Biochemist: The target is a bacterial PilZ domain-containing protein: MDDNPKDYEERRRSLRVDLEAERVLVSWVDKDGIERNDDGVCIDLSRRGLLFEYRQPFALGELVEVTFNPGTDKQNTVQGQVCRCKESKAQSYHIAMQLI

The starting design is a 93-residue minibinder: NINKEIQEILIELYLKELEEIIRKLKNEKAKQLLELLKTFIENYGDKLKEEDIEPILRSFVHYLRKYGLSEEEVKEIIKVIEGALKAAVKRNQ

Computed backbone of the complex, before any changes:
Amino acid sequence: MDDNPKDYEERRRSLRVDLEAERVLVSWVDKDGIERNDDGVCIDLSRRGLLFEYRQPFALGELVEVTFNPGTDKQNTVQGQVCRCKESKAQSYHIAMQLI
Amino acid sequence: NINKEIQEILIELYLKELEEIIRKLKNEKAKQLLELLKTFIENYGDKLKEEDIEPILRSFVHYLRKYGLSEEEVKEIIKVIEGALKAAVKRNQ
Repeated sequence: MDDNPKDYEERRRSLRVDLEAERVLVSWVDKDGIERNDDGVCIDLSRRGLLFEYRQPFALGELVEVTFNPGTDKQNTVQGQVCRCKESKAQSYHIAMQLI
Repeated sequence: NINKEIQEILIELYLKELEEIIRKLKNEKAKQLLELLKTFIENYGDKLKEEDIEPILRSFVHYLRKYGLSEEEVKEIIKVIEGALKAAVKRNQ
């Protein structure tokens, strides 16, 4: 029975990646019809959905773009429609969206 | 409940009109957006509130234009979307 240090460190790094959520650029159209961009935090990403944290809420059904690695050659933008928005704490919302 | 049944019929009619618009569109990105909205109304429409309508419409106007649809196309499509959304909200009341 082995407590392999490599296996433990790999599991710990995996847990840390899950806990150290990735910074993303969140883009939407504000009430004045102007496209806005601001920093948010991606909590979870799959082929069908994205969960991110942002400091203000989004309306159900609203289209939002989330850009990973903005301004780099690894930049990748996903687009989706908000299907759930929940206040986690003051000035912190968790937004789920269904991706195109 | 008669009011709820009326709104369900209206939602169905608007979604059929949206389906026809999607079928006739040649712009692939616009088709994908409208299919996403149709699915959204079907799956999450019972959670829609009045205050959700304008943000949805604003975001769709923006991206339909960005994808290159004409103002006439956008206005026609938004009219149908707005009809469907209003019916869904009224159904939920």

Where do they meet?

Structural biologist: The binder's second and third helices lie against target strands carrying V29, L63, Q81, C83 and Q98, and loop residues including L60 and I100. All structures and binding changes here are computed predictions, not laboratory measurements.

Biochemist: In the binder's third helix, D52 only grazes target A59 and L60. True or false: D to N at position 52 would cost some binding.

Structural biologist: False; it gains predicted binding and becomes the incumbent, the design we build on. N52 rests against target L60, which binder I56 lets go, and binder N43 gains a hydrogen bond to target Q98. A neutral amide may suit the leucine's surroundings better than a charge.

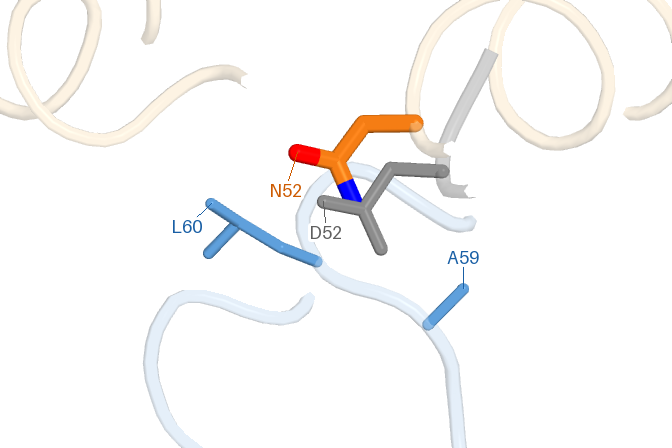
D to N at position 52 beside target A59 and L60, with the old side chain gray, the new one orange and target residues blue. These views use one predicted model apiece and draw its polar contacts as dashes; the discussion ignores those that don't recur across predictions.

Biochemist: In the second helix, L33 touches target L63. Would L to E at position 33 be a gain or a loss?

Structural biologist: A large predicted loss. Glutamate still reaches target L63, but burying a carboxylate against leucine probably strips away water without compensation.

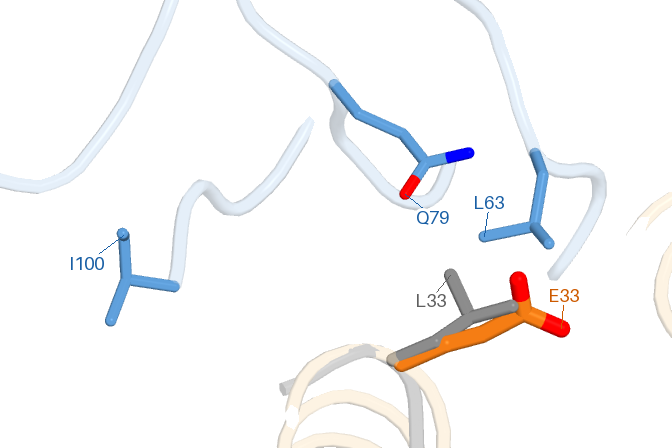
L to E at position 33, with target L63, Q79 and I100.

Biochemist: Binder N52 rests on target L60. Assuming N to Q at position 52 were built, would it beat the incumbent?

Structural biologist: Probably not; it is predicted to fall short. Glutamine keeps that contact, but binder F40 loses target C83. The longer amide may fit less comfortably.

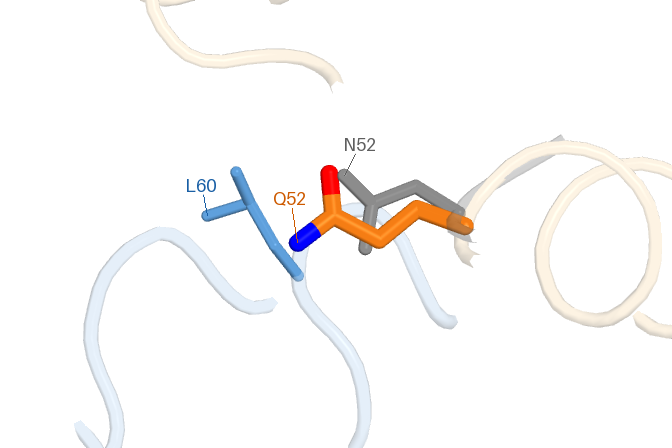
N to Q at position 52, with target L60.

Biochemist: R58, in the third helix, lies against target D30 and K31 and hydrogen-bonds to the D30 backbone. If we introduced R to D at position 58, should we expect improvement?

Structural biologist: No, expect a steep decline. Aspartate makes no lasting target contact. It is short, cannot donate that hydrogen bond, and may be repelled by target D30.

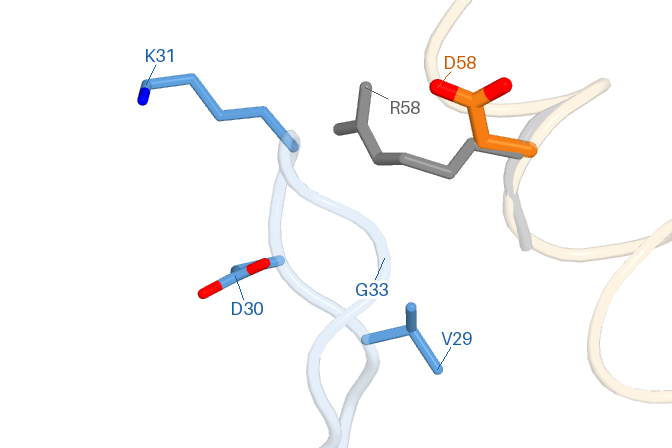
R to D at position 58, with target V29, D30, K31 and G33.

Biochemist: Given that arginine's hold on target D30 and K31, I'm curious whether R to K at position 58 leaves the target bound more firmly.

Structural biologist: No, less firmly in the prediction. Lysine touches target K31 and bonds to its backbone, but loses D30. Positive charge alone seems insufficient; arginine's reach and broad hydrogen-bonding tip probably matter.

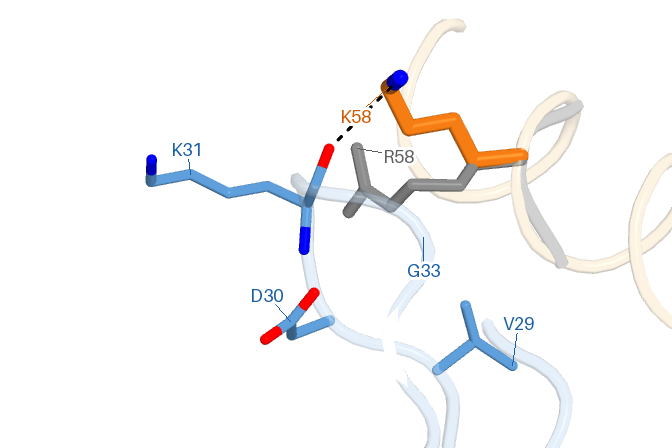
R to K at position 58, with target V29, D30, K31 and G33.

Biochemist: Y63, in the third helix, contacts target V29, L63 and E65. True or false: Y to T at position 63 would cost some binding.

Structural biologist: False; predicted binding is retained, though a tie leaves the incumbent in place. Threonine keeps only target L63, and some second-helix contacts lapse. A new salt bridge from binder K66 to target E65 may compensate.

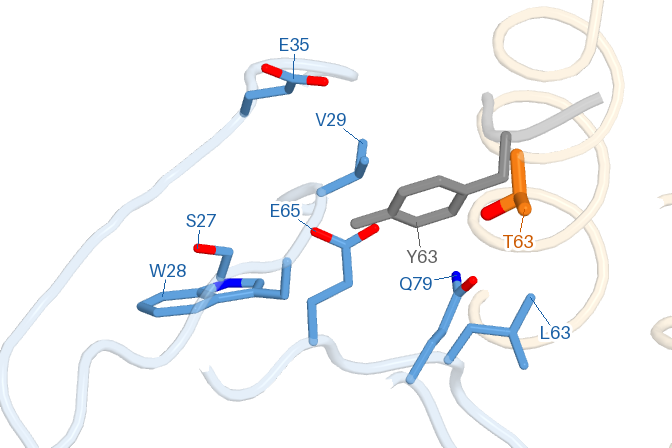
Y to T at position 63, with target residues including V29, L63 and E65.

Biochemist: Y44, in the second helix, leans on target C83. Would Y to F at position 44 be a gain or a loss?

Structural biologist: Neither one, as modelled. Phenylalanine keeps the contact, suggesting the hydroxyl adds little.

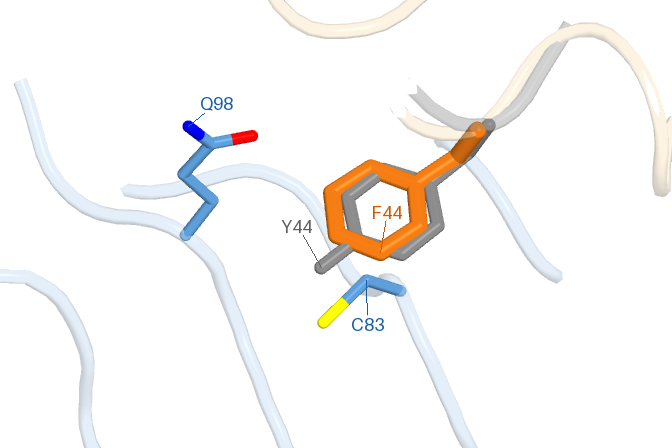
Y to F at position 44, with target C83 and Q98.

Biochemist: L48, in the loop between those helices, just brushes target L60. Would a design with L to R at position 48 beat the incumbent?

Structural biologist: Probably not; it is predicted to fall far short. Arginine finds no stable target partner. Despite new contacts elsewhere, binder L36, F40 and N43 lose target G80, C83 and Q98, respectively. The leucine may help position the helices.

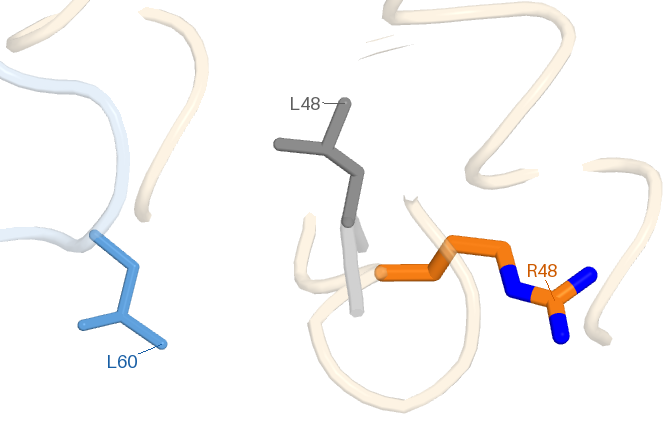
L to R at position 48, with target L60.

Biochemist: I56, in the third helix, sits against target G61. If we introduced I to T at position 56, should we expect improvement?

Structural biologist: Yes, improvement is expected, and this design, which keeps N52, becomes the incumbent. Threonine stays against target G61 and hydrogen-bonds to the L60 backbone. Binder P55 and S59 pick up target E62, while binder F40 leaves target L60. Threonine probably suits this spot because it retains a branched shape while offering the backbone a hydroxyl.

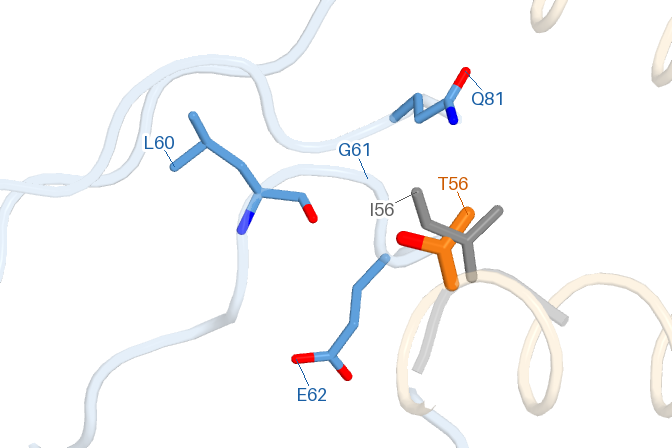
I to T at position 56, with target L60, G61, E62 and Q81.

Biochemist: L36, in the second helix, nestles among target G80, Q81, Q98 and I100, and its backbone hydrogen-bonds to Q98. I'm curious whether L to V at position 36 holds the target more firmly.

Structural biologist: No, less firmly, by prediction. Of those partners, valine keeps only I100, and binder N43 loses its bond to target Q98. Valine seems too short to fill the space, and contacts gained elsewhere do not make up for it.

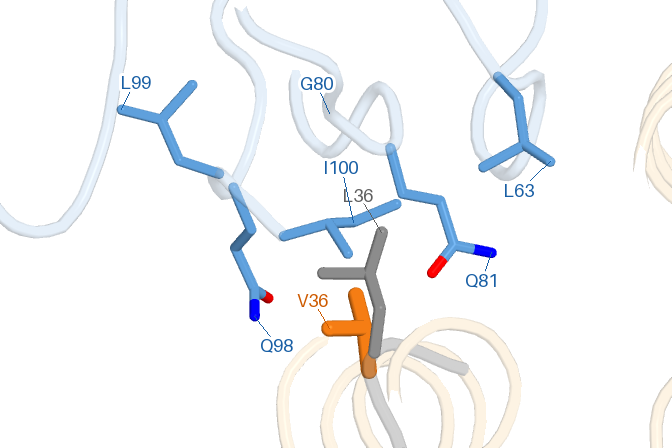
L to V at position 36, with target residues including G80, Q81, Q98 and I100.

Biochemist: K38, also in the second helix, has no lasting target contact. True or false: K to I at position 38 would cost some binding.

Structural biologist: False; computed binding is retained. Isoleucine does not engage the target either, which probably explains the indifference.

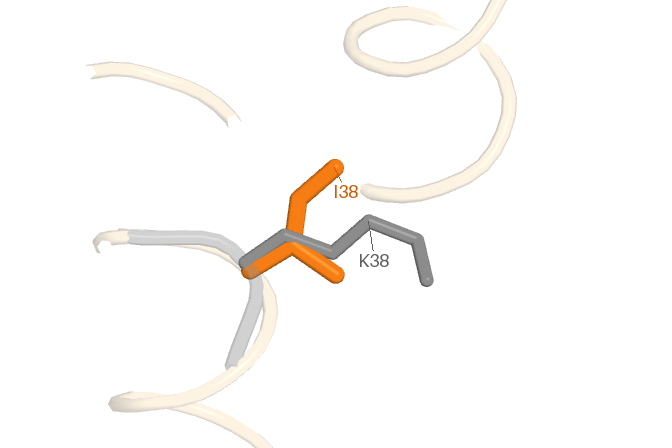
K to I at position 38, with no target residue near enough to draw.

Biochemist: H62, in the third helix, lies on target V29. Would H to N at position 62 be a gain or a loss?

Structural biologist: A large loss in the prediction. Asparagine still touches target V29 and adds a hydrogen bond to the D30 backbone, but binder R58 loses both its bond and its packing there. The small amide may compete with arginine while covering the valine less well than a ring.

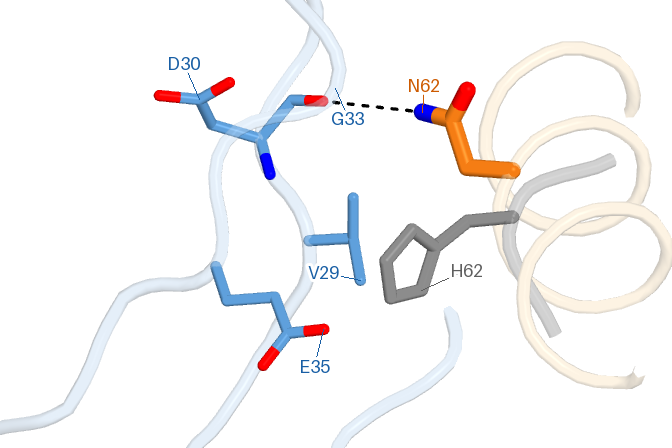
H to N at position 62, with target V29, D30, G33 and E35.

Biochemist: L37, in the second helix, hardly reaches target Q81. Assuming L to D at position 37 were built, would it beat the incumbent?

Structural biologist: Probably not; they are predicted to be even. Aspartate hydrogen-bonds to target Q81, perhaps only repaying the cost of partly shielding its charge from water.

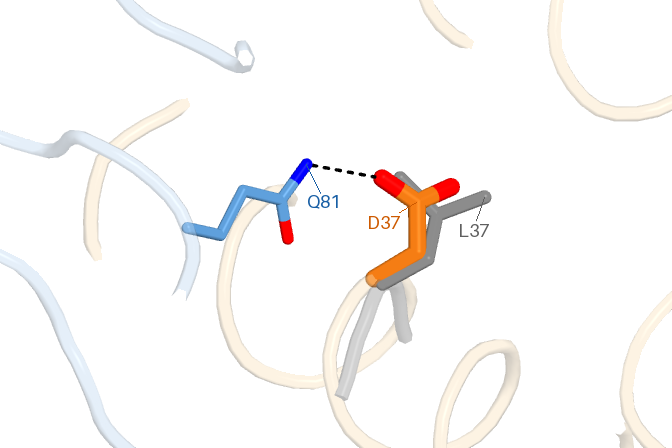
L to D at position 37, with target Q81.

Biochemist: Back to binder H62, against target V29. Should we expect H to W at position 62 to improve binding?

Structural biologist: No, expect no meaningful change. Tryptophan touches target V29 and E35, while binder K66 loses its salt bridge to E35. A larger ring seems acceptable, with the extra packing perhaps offsetting the lost bridge.

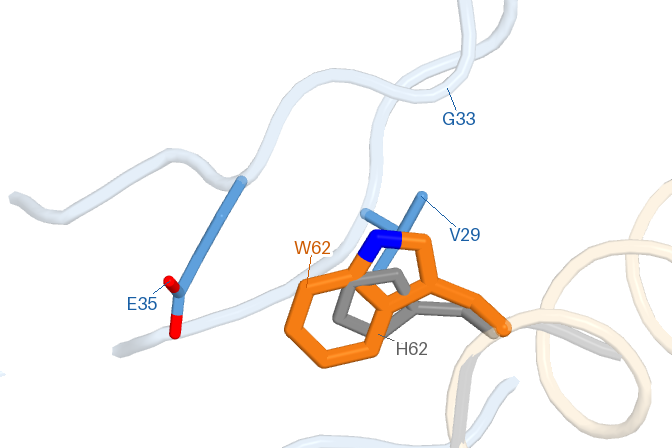
H to W at position 62, with target V29, G33 and E35.

Biochemist: F60, in the third helix, presses against target L63 and Q81. I'd like to know whether F to R at position 60 leaves the target bound more firmly.

Structural biologist: No, far less firmly, as modelled. Arginine still touches target L63 and hydrogen-bonds to Q81 and the G61 backbone, but binder N43 loses target Q98, and binder P55 and S59 lose target E62. The new bonds probably cannot pay for burying a charge in place of a hydrophobic ring.

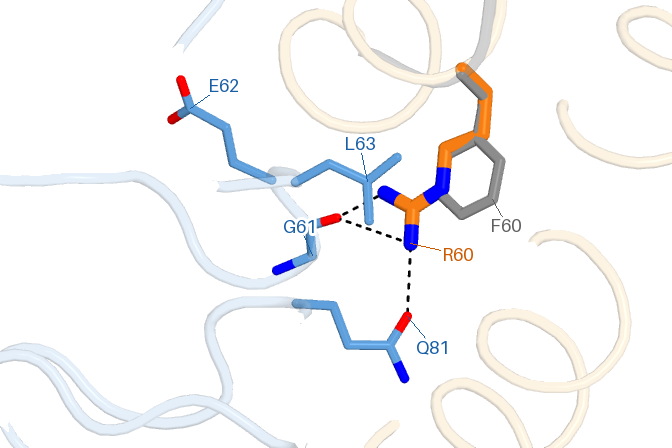
F to R at position 60, with target G61, E62, L63 and Q81.

Biochemist: Return to the binder's loop, where L48 skims target L60. True or false: L to K at position 48 would cost some binding.

Structural biologist: True, much predicted binding is lost. Lysine hydrogen-bonds to the target's L60 backbone, yet the same contacts with target Q98 and E62 disappear. As with arginine here, a charged residue may unsettle the arrangement that leucine supports.

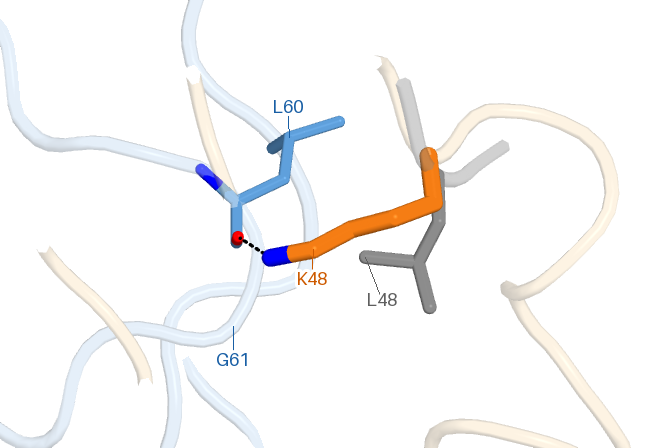
L to K at position 48, with target L60 and G61.

Biochemist: F40, in the second helix, covers target G61, Q81 and C83. Would F to I at position 40 be a gain or a loss?

Structural biologist: A large computed loss. Isoleucine keeps target Q81 and C83 and trades G61 for L60, while binder L36's packing and N43's hydrogen bond with target Q98 go. The flat ring's shape probably matters beyond its hydrophobicity.

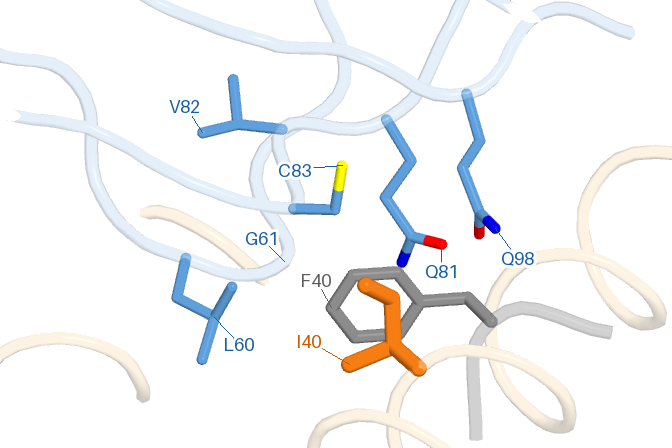
F to I at position 40, with target residues including L60, G61, Q81 and C83.

Biochemist: Which design is best overall?

Structural biologist: The one carrying two mutations, D to N at position 52 and I to T at position 56. Its interface is confidently modelled, and its predicted binding is far better than the starting design's. Its sequence is: NINKEIQEILIELYLKELEEIIRKLKNEKAKQLLELLKTFIENYGDKLKEENIEPTLRSFVHYLRKYGLSEEEVKEIIKVIEGALKAAVKRNQ

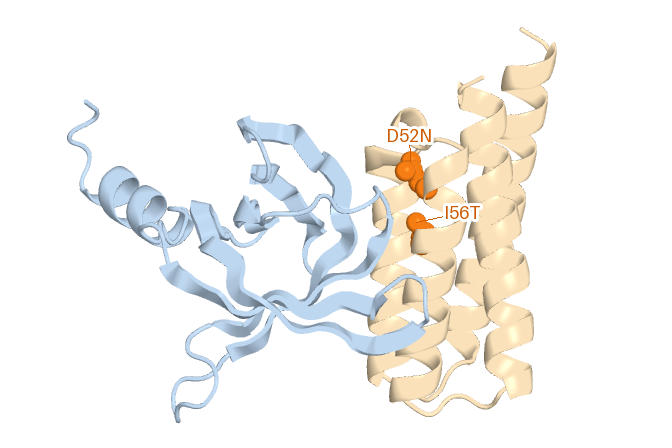
The final complex, with the target pale blue, the binder pale orange and the mutated side chains N52 and T56 as orange spheres.

Biochemist: What does this target want from a binder?

Structural biologist: The predictions favor a hydrophobic center over target L63, Q81, C83 and I100, made of leucines at binder positions 33 and 36 and phenylalanines at 40 and 60. Beside target L60 and G61, they favor compact, neutral polar side chains, asparagine at 52 and threonine at 56. Near target V29 and D30, they favor arginine at 58 and a ring at 62, either histidine or tryptophan. Leucine is preferred at 48 despite scarcely meeting the target, whereas binder positions 37, 38, 44 and 63 tolerate the mutations tried.

They disfavor the charged replacements at 33, 48 and 60, smaller branched side chains at 36 and 40, a longer amide at 52, and giving up arginine at 58. A new hydrogen bond appears to help only when the surrounding interface stays largely intact.